# Shaping a minibinder for a Sphingobium head-tail connector protein

The target is a head-tail connector protein from Sphingobium sp. JS3065, or possibly one domain of it. The binder is a helical miniprotein of 73 residues.

Target sequence: MVALITTAEAKTQLGVLSDDQDATIALDAEMATDIVMGYIKKDAAEQEWTAETVPFRIKAAIILVLRALFFSDEGEPLSDAAKALLHRDRDPAVA

Starting binder: SDKSIIKRLIEELEEIYERDSEEEKKRKFRAAVRKYLGDSSEEMAKIREAVEELAEAGRFKHIIRVLKRLLAQ

Here is the predicted structure of the unmutated complex.
């Protein structure tokens, strides 16, 4: 699994200061990345994206999904707000 | 295979989640994780670590959610 956000970045965005949840945070970051990339139907390796090069709107959507996964045990983590960030990054369809 | 192990773990955890008290869930989730993932590969070791952290925190639904997403990949 790949994460387009580092564990250090993820901890900052979650407000977590301790190291007690590093494995959970790393796995949630991978899962958030997978959810977002699956939604836009793109592969990070094909795009040549890393945590350092990923477009800002993609990173922001990953952060939203990560927060939903980390702070809640239920519900759909890909929110309407996250989808709105991603709308321009999906392959265009005939309008 | 790793997917068959994850599938069996999910099935057991869902039974525990439906039937047992919160105290029993914690004990049984930890025991189930050790049973299925205790001798896992290096790749699975990161998953085991996260699941053990989540079980200690009492985040039982999140454990099942994580495992189901891994199985779906």
């Amino acid at each position: 699994m790949v994460a387009l956000i580092t564990t250090a970045e993820a901890k900052t965005q979650l407000g977590v200061l301790s190291d007690d949840q590093d494995a959970t945070i790393a796995l949630d970051a991978e899962m958030a990345t997978d959810i977002v990339m699956g939604y836009i139907k793109k592969d990070a390796a094909e795009q040549e994206w890393t945590a350092e090069t990923v477009p800002f709107r993609i990173k922001a959507a990953i952060i939203l999904v990560l927060r939903a996964l980390f702070f809640s045990d239920e519900g759909e983590p890909l929110s309407d707000a996250a989808k709105a960030l991603l709308h321009r990054d999906r392959d265009p369809a005939v309008a | 295979s790793d997917k068959s192990i994850i599938k069996r773990l999910i099935e057991e955890l869902e039974e525990i989640y439906e039937r047992d008290s919160e105290e029993e869930k914690k004990r049984k989730f930890r025991a189930a994780v050790r049973k299925y993932l205790g001798d896992s590969s290096e790749e699975m070791a990161k998953i085991r670590e996260a699941v053990e952290e989540l079980a200690e925190a009492g985040r039982f639904k999140h454990i099942i959610r994580v495992l189901k997403r891994l199985l779906a990949q």

The site on the target runs along a helix carrying A23, T24, L27, M31 and I35, then crosses to L69, F70 and the loop after them. Acidic residues dot it, including D20, D28, E30, D34, D73 and E74. The binder meets this surface with helices 3 and 4 and the loop between them.

Every structure and every effect on binding here comes from computation, not experiment. Each design makes one or more swaps in the template, meaning the best binder so far.

## Helix 3 and the loop that follows it

Problem: If we introduce A57R, should we expect the binder to improve?

Solution: Yes, an improvement is expected. A57, on helix 3, has no lasting contact with the target. Arginine reaches far enough to form a salt bridge with target D20 and lie against Q21, while binder R59 picks up packing against target F70. A long, positive side chain seems well suited to this acidic edge. A57R joins the template.

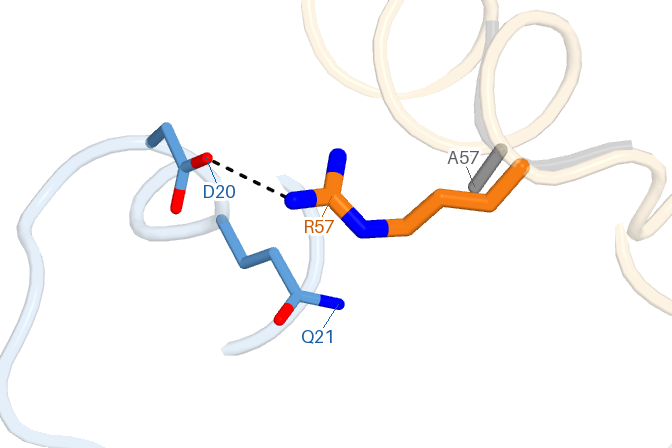
A57R beside target D20 and Q21, with the old side chain in gray, the new one in orange and target residues in blue. Each close-up shows one of several predicted models, with close polar atoms joined by dashes; the discussion ignores those that don't recur across predictions.

Problem: After E49R/A50F/E53D/R65L, does the binder hold the target more or less avidly?

Solution: Far less avidly, the prediction says. The binder shifts, and R57 trades target D20 for D28. On helix 3, R49 only grazes the target, and bulky F50 lies on target L27, M31 and L69, where alanine sat against A23 and L27. The shorter D53 still hydrogen bonds to target T24 but loses glutamate's backbone bonds and sits near the like charge of D28. On helix 4, L65 cannot make arginine's hydrogen bonds. Any of these could contribute.

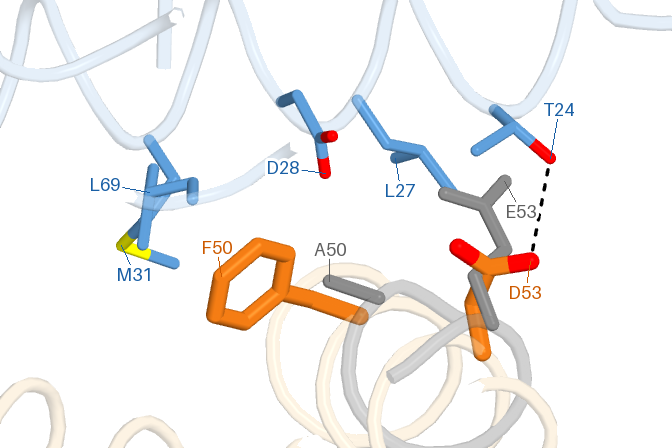
E53D and A50F with target T24, L27, D28, M31 and L69, the old binder overlaid on the new pose.

Problem: Can R59K be regarded as beneficial for engaging the target?

Solution: No, it is predicted to be highly detrimental. From the loop between the helices, R59 hydrogen bonds to the backbone of target L69 and F70, packs against F70 and forms a salt bridge with D73. Lysine keeps the charge but holds no steady contact, and R57 also loses its bridge to target D20. The likely lesson is that this spot needs arginine's flat, branched tip, which can donate hydrogen bonds in several directions.

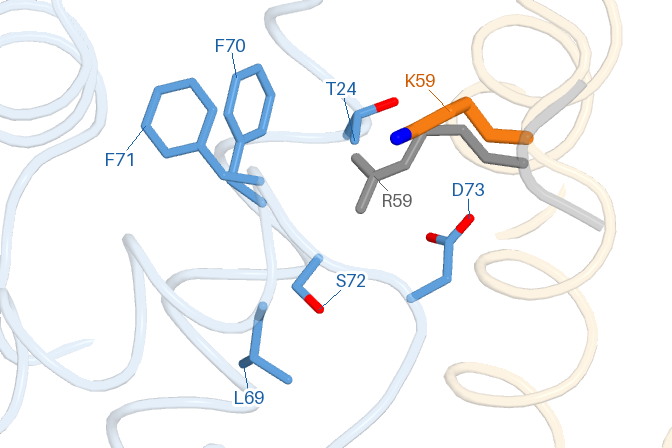
R59K with target T24 and the stretch from L69 to D73.

## Across helices 3 and 4

Problem: Where does the A50N/R57H/R65S/Q73W variant land relative to the template?

Solution: Far below it, by prediction. No reliable binding pose emerges, so there are no new contacts to read. The swaps put a polar group against target A23 and L27, shorten the arginines that reach D20 and the L69 region, and add bulk at the binder's tail beside target M1. Their effects cannot be separated.

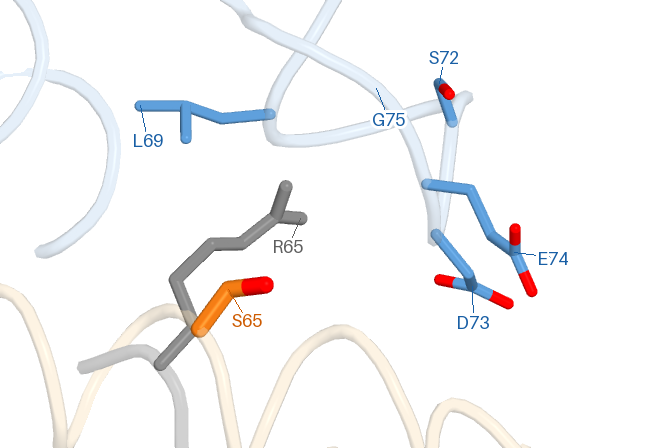
R65S with target L69, S72, D73, E74 and G75.

Problem: Does the A50K/L54Y/R57N/R65H variant lose affinity for the target?

Solution: Yes, a large loss is predicted, and the binder's placement is again uncertain. In the template, A50 and L54 fit against target A23, L27 and T24, where larger residues may crowd the helix. The same two arginines are also replaced, so no single swap can take the blame.

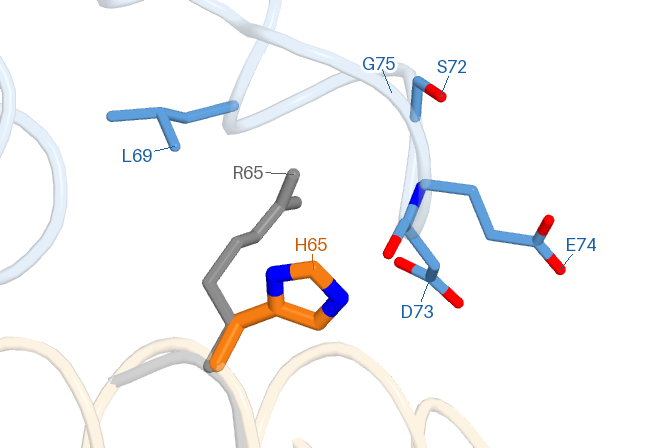
R65H with target L69, S72, D73, E74 and G75, the variant overlaid on the earlier pose.

Problem: Should we expect E49L to improve the binder?

Solution: No, expect no meaningful change. E49, on helix 3, rests against target A23, and leucine only brushes it. Binder R57 adds a hydrogen bond to target Q21 without an evident payoff. Position 49 appears too peripheral for a hydrophobic side chain to help, and the template keeps glutamate.

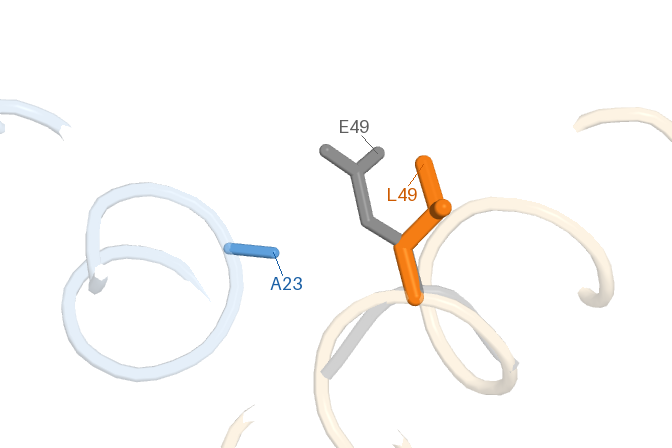
E49L beside target A23.

## Helix 4 and the loop before it

Problem: With R69Y, does the binder bind more or less avidly?

Solution: More avidly, the modelling suggests. R69, on helix 4, packs against target M31 and I35 and forms a salt bridge with D34. Tyrosine packs against M31 and D34 and hydrogen bonds to D34, while binder R57 gains a hydrogen bond to target Q21. An aromatic ring with a hydroxyl plausibly suits a patch where methionine lies next to an acid. R69Y is carried forward.

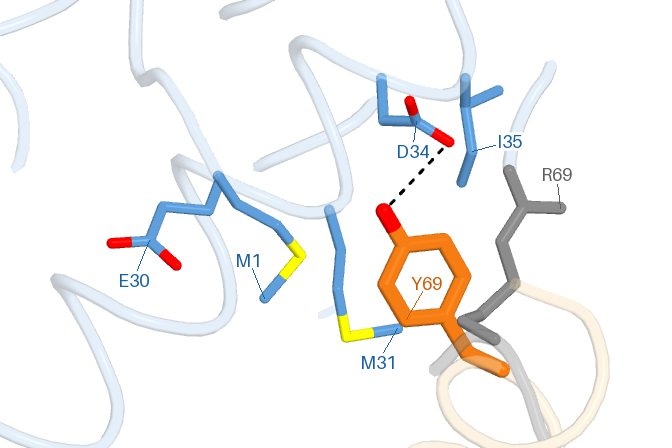
R69Y with target M1, E30, M31, D34 and I35.

Problem: Can R59F be counted as beneficial for target engagement?

Solution: No, it is expected to be severely detrimental. Phenylalanine offers neither the hydrogen bonds nor the charge that R59 presents to the target's L69 to D73 stretch. The binder moves, F59 ends up against target D80 and A81, and binder A50 and E53 lose contacts with the target helix. Together with the lysine result, this suggests that R59 anchors the pose.

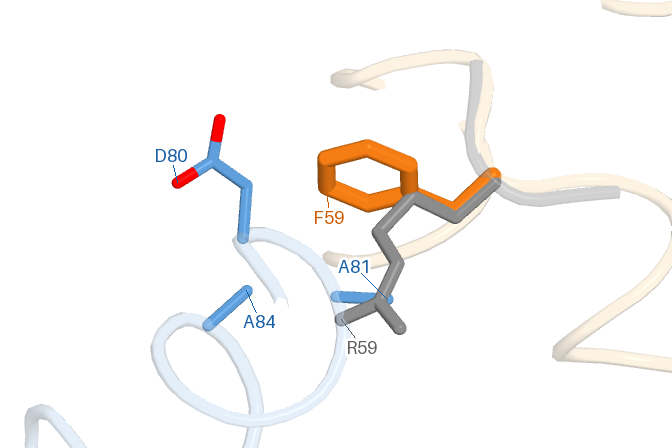
R59F with target D80, A81 and A84, the old binder overlaid on the new pose.

Problem: Where does V33I/V51A/H62K/V66N rank against the template?

Solution: Above it in predicted binding. On helix 4, H62 hydrogen bonds to target D28 and packs against L69. K62 instead makes a salt bridge with D28, bonds to the L69 backbone and lies against D73. N66 keeps valine's contact with target M31 but loses L27. Binder R65 now also reaches target E74, while R59 gives up its bond to the L69 backbone.

Binder positions 33 and 51, on helices 2 and 3, have no steady target contact before or after. The new salt bridge is an attractive explanation, but no swap is tested alone. All four enter the template.

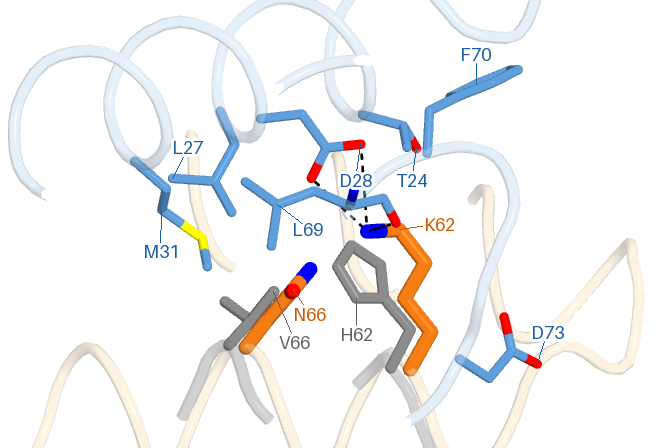
H62K and V66N with target T24, L27, D28, M31, L69, F70 and D73.

Problem: Does R57I/R59E/K62A/Y69D cost the binder affinity?

Solution: Yes, predicted affinity falls sharply, and no dependable pose is found. The swaps remove the positive partners of target D20, D73 and D28, and put acids where the template faces D73 and D34. Lost attraction and added repulsion probably combine.

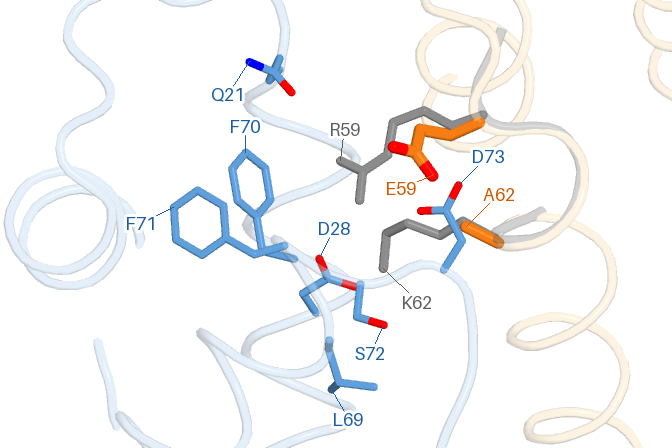
R59E and K62A with target Q21, D28 and L69 to D73, the variant overlaid on the earlier pose.

## The two ends of the target helix

Problem: If we introduce E49M, should the binder improve?

Solution: No, little change is expected. Methionine packs against target A23, which glutamate only skims in this template. Elsewhere, binder Y69 gains packing against target D34, and R65 loses a bond to the L69 backbone. The extra touch on a small alanine seems to count for little, so E49 stays.

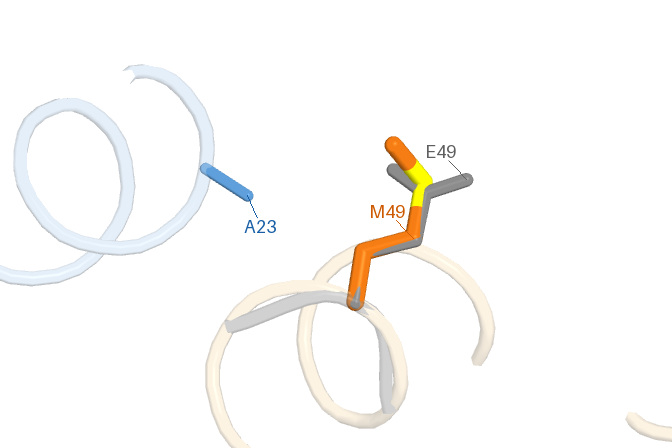
E49M beside target A23.

Problem: After Y69E, is the target bound more or less avidly?

Solution: Much less avidly, according to the prediction. Tyrosine covers target M31 and I35 and hydrogen bonds to D34, whereas glutamate makes no lasting contact. Both arginine and tyrosine offer a broad packing surface and a hydrogen bond donor. Glutamate offers neither, and D34 probably repels it.

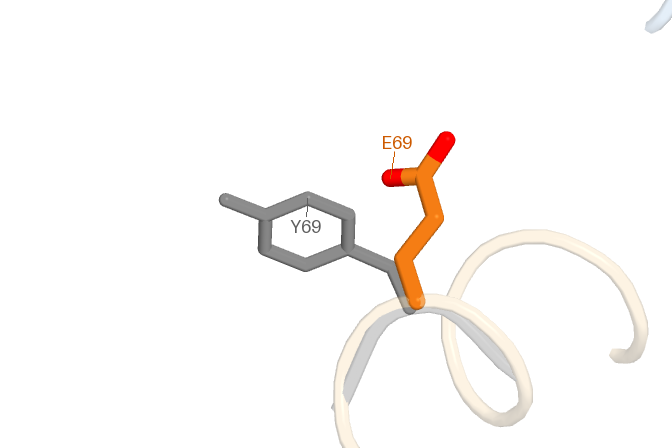
Y69E, with the old binder overlaid on the new pose and no target residue near enough to draw.

Problem: Is E49A beneficial for engaging the target?

Solution: No, it is predicted to be inconsequential. Alanine, like glutamate, hardly meets target A23, and a new bond from binder R65 to the target's G75 backbone brings no clear gain. Leucine, methionine and alanine all leave position 49 looking indifferent, and the template is unchanged.

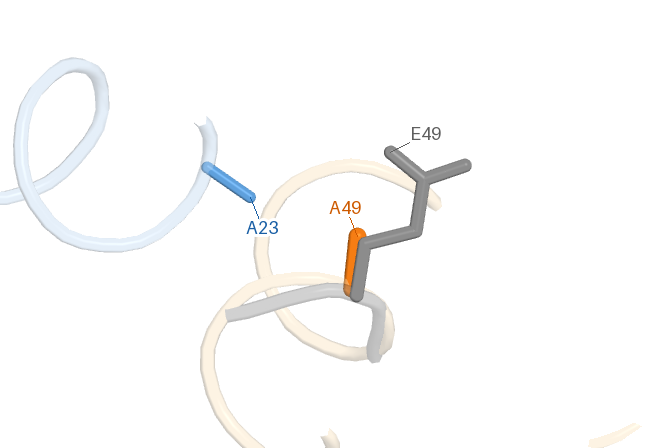
E49A beside target A23.

Problem: Where does K46A/A50M/E53D/R57D land relative to the template?

Solution: Far below it in the prediction. All four swaps are on helix 3. A46 loses lysine's salt bridge to target E30, and D57 loses arginine's to D20. D53 falls short of the hydrogen bonds that glutamate makes to target T24 and the backbone of A23 and T24. M50 does pack against target A23, T24 and L27, but the helix is stripped of its polar links, which probably matters more. The individual costs are unknown.

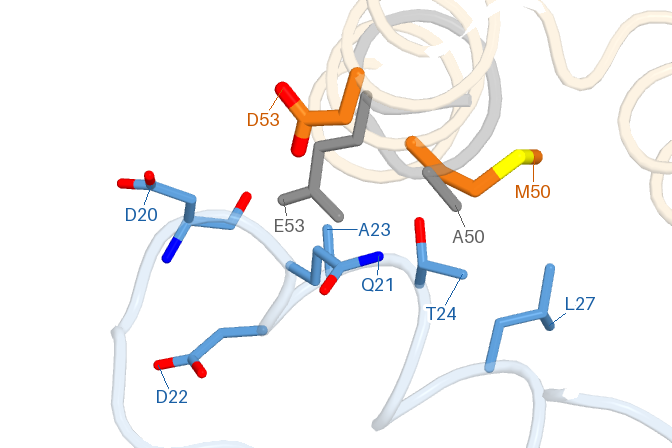
E53D and A50M with target D20 to T24 and L27.

## Helix 1 and the target's loop

Problem: Does the S4R variant lose affinity for the target?

Solution: No, predicted affinity is preserved. Neither serine nor arginine at this helix 1 position has a steady target contact, and binder R65 slipping off target L69 has no evident cost. Positive charge seems to add nothing without a partner in reach. S4 stays.

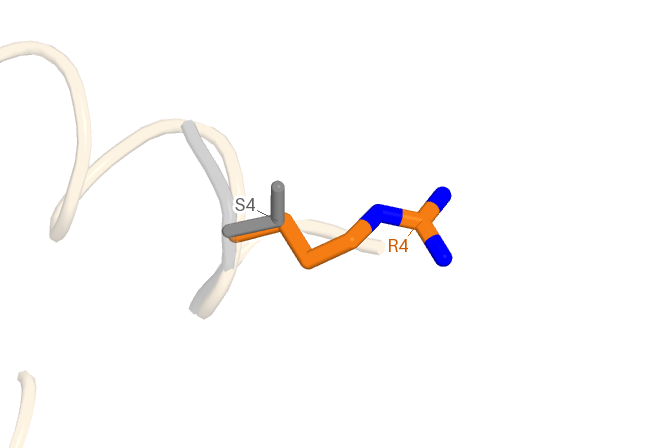
S4R, with no target residue near enough to draw.

Problem: If we introduce R65N, should we expect an improvement?

Solution: No, expect essentially the same binding. R65, on helix 4, hydrogen bonds to the backbone of target L69, S72 and E74 and packs against L69, D73 and E74. Asparagine makes only a bond to the D73 backbone. The contacts do not explain why so much can go at no apparent cost. The result also cautions against blaming position 65 for the earlier combined declines. R65 is retained.

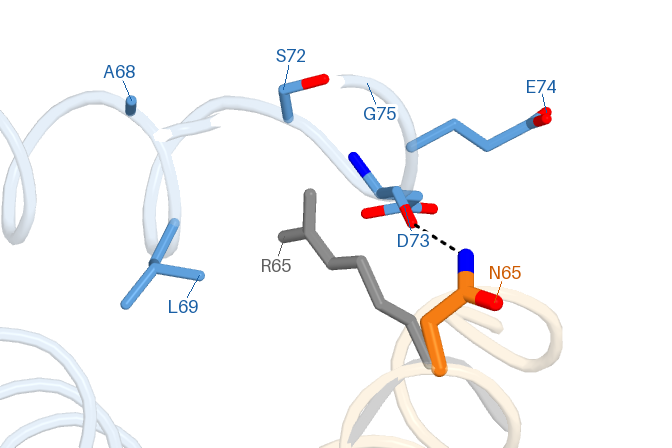
R65N with target A68, L69 and S72 to G75.

## What this target wants

The best design carries V33I/V51A/A57R/H62K/V66N/R69Y. It is predicted to bind far better than the starting binder, with a confidently modelled interface.

Final binder: SDKSIIKRLIEELEEIYERDSEEEKKRKFRAAIRKYLGDSSEEMAKIREAAEELAERGRFKKIIRNLKYLLAQ

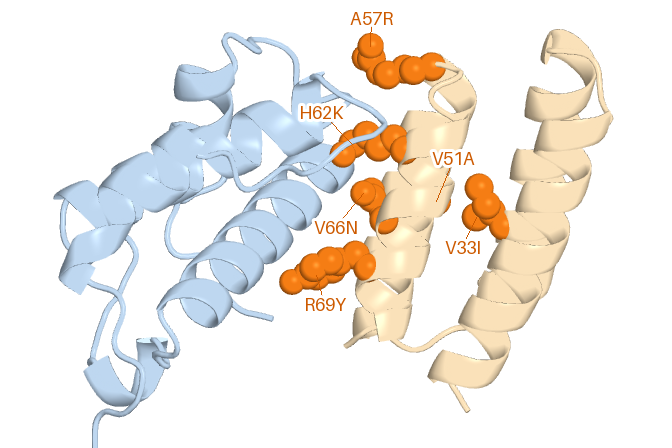
The final complex, with the target in pale blue, the binder in pale orange and the changed side chains as orange spheres.

The predictions favor positive side chains placed within reach of the target's acids. The clearest requirement is arginine at binder position 59, engaging target D73 and the F70 backbone, where neither lysine nor phenylalanine substitutes. Arginine at 57 is favored for target D20. At binder position 69, tyrosine is preferred for covering target M31 and I35 while bonding to D34.

Other features have support only from combined swaps. Binder K62 and K46 pair with target D28 and E30, and E53 has the length to bond to target T24 and the neighboring backbone. Compact A50 and nonpolar L54 fit against the target helix, while N66 rests on target M31.

Binder positions 4 and 49 look tolerant, and 65 accepts asparagine despite arginine's extensive contacts. The predictions argue against replacing R59, putting an acid at 69, or making combined swaps that strip away the salt bridges and hydrogen bonds of helix 3.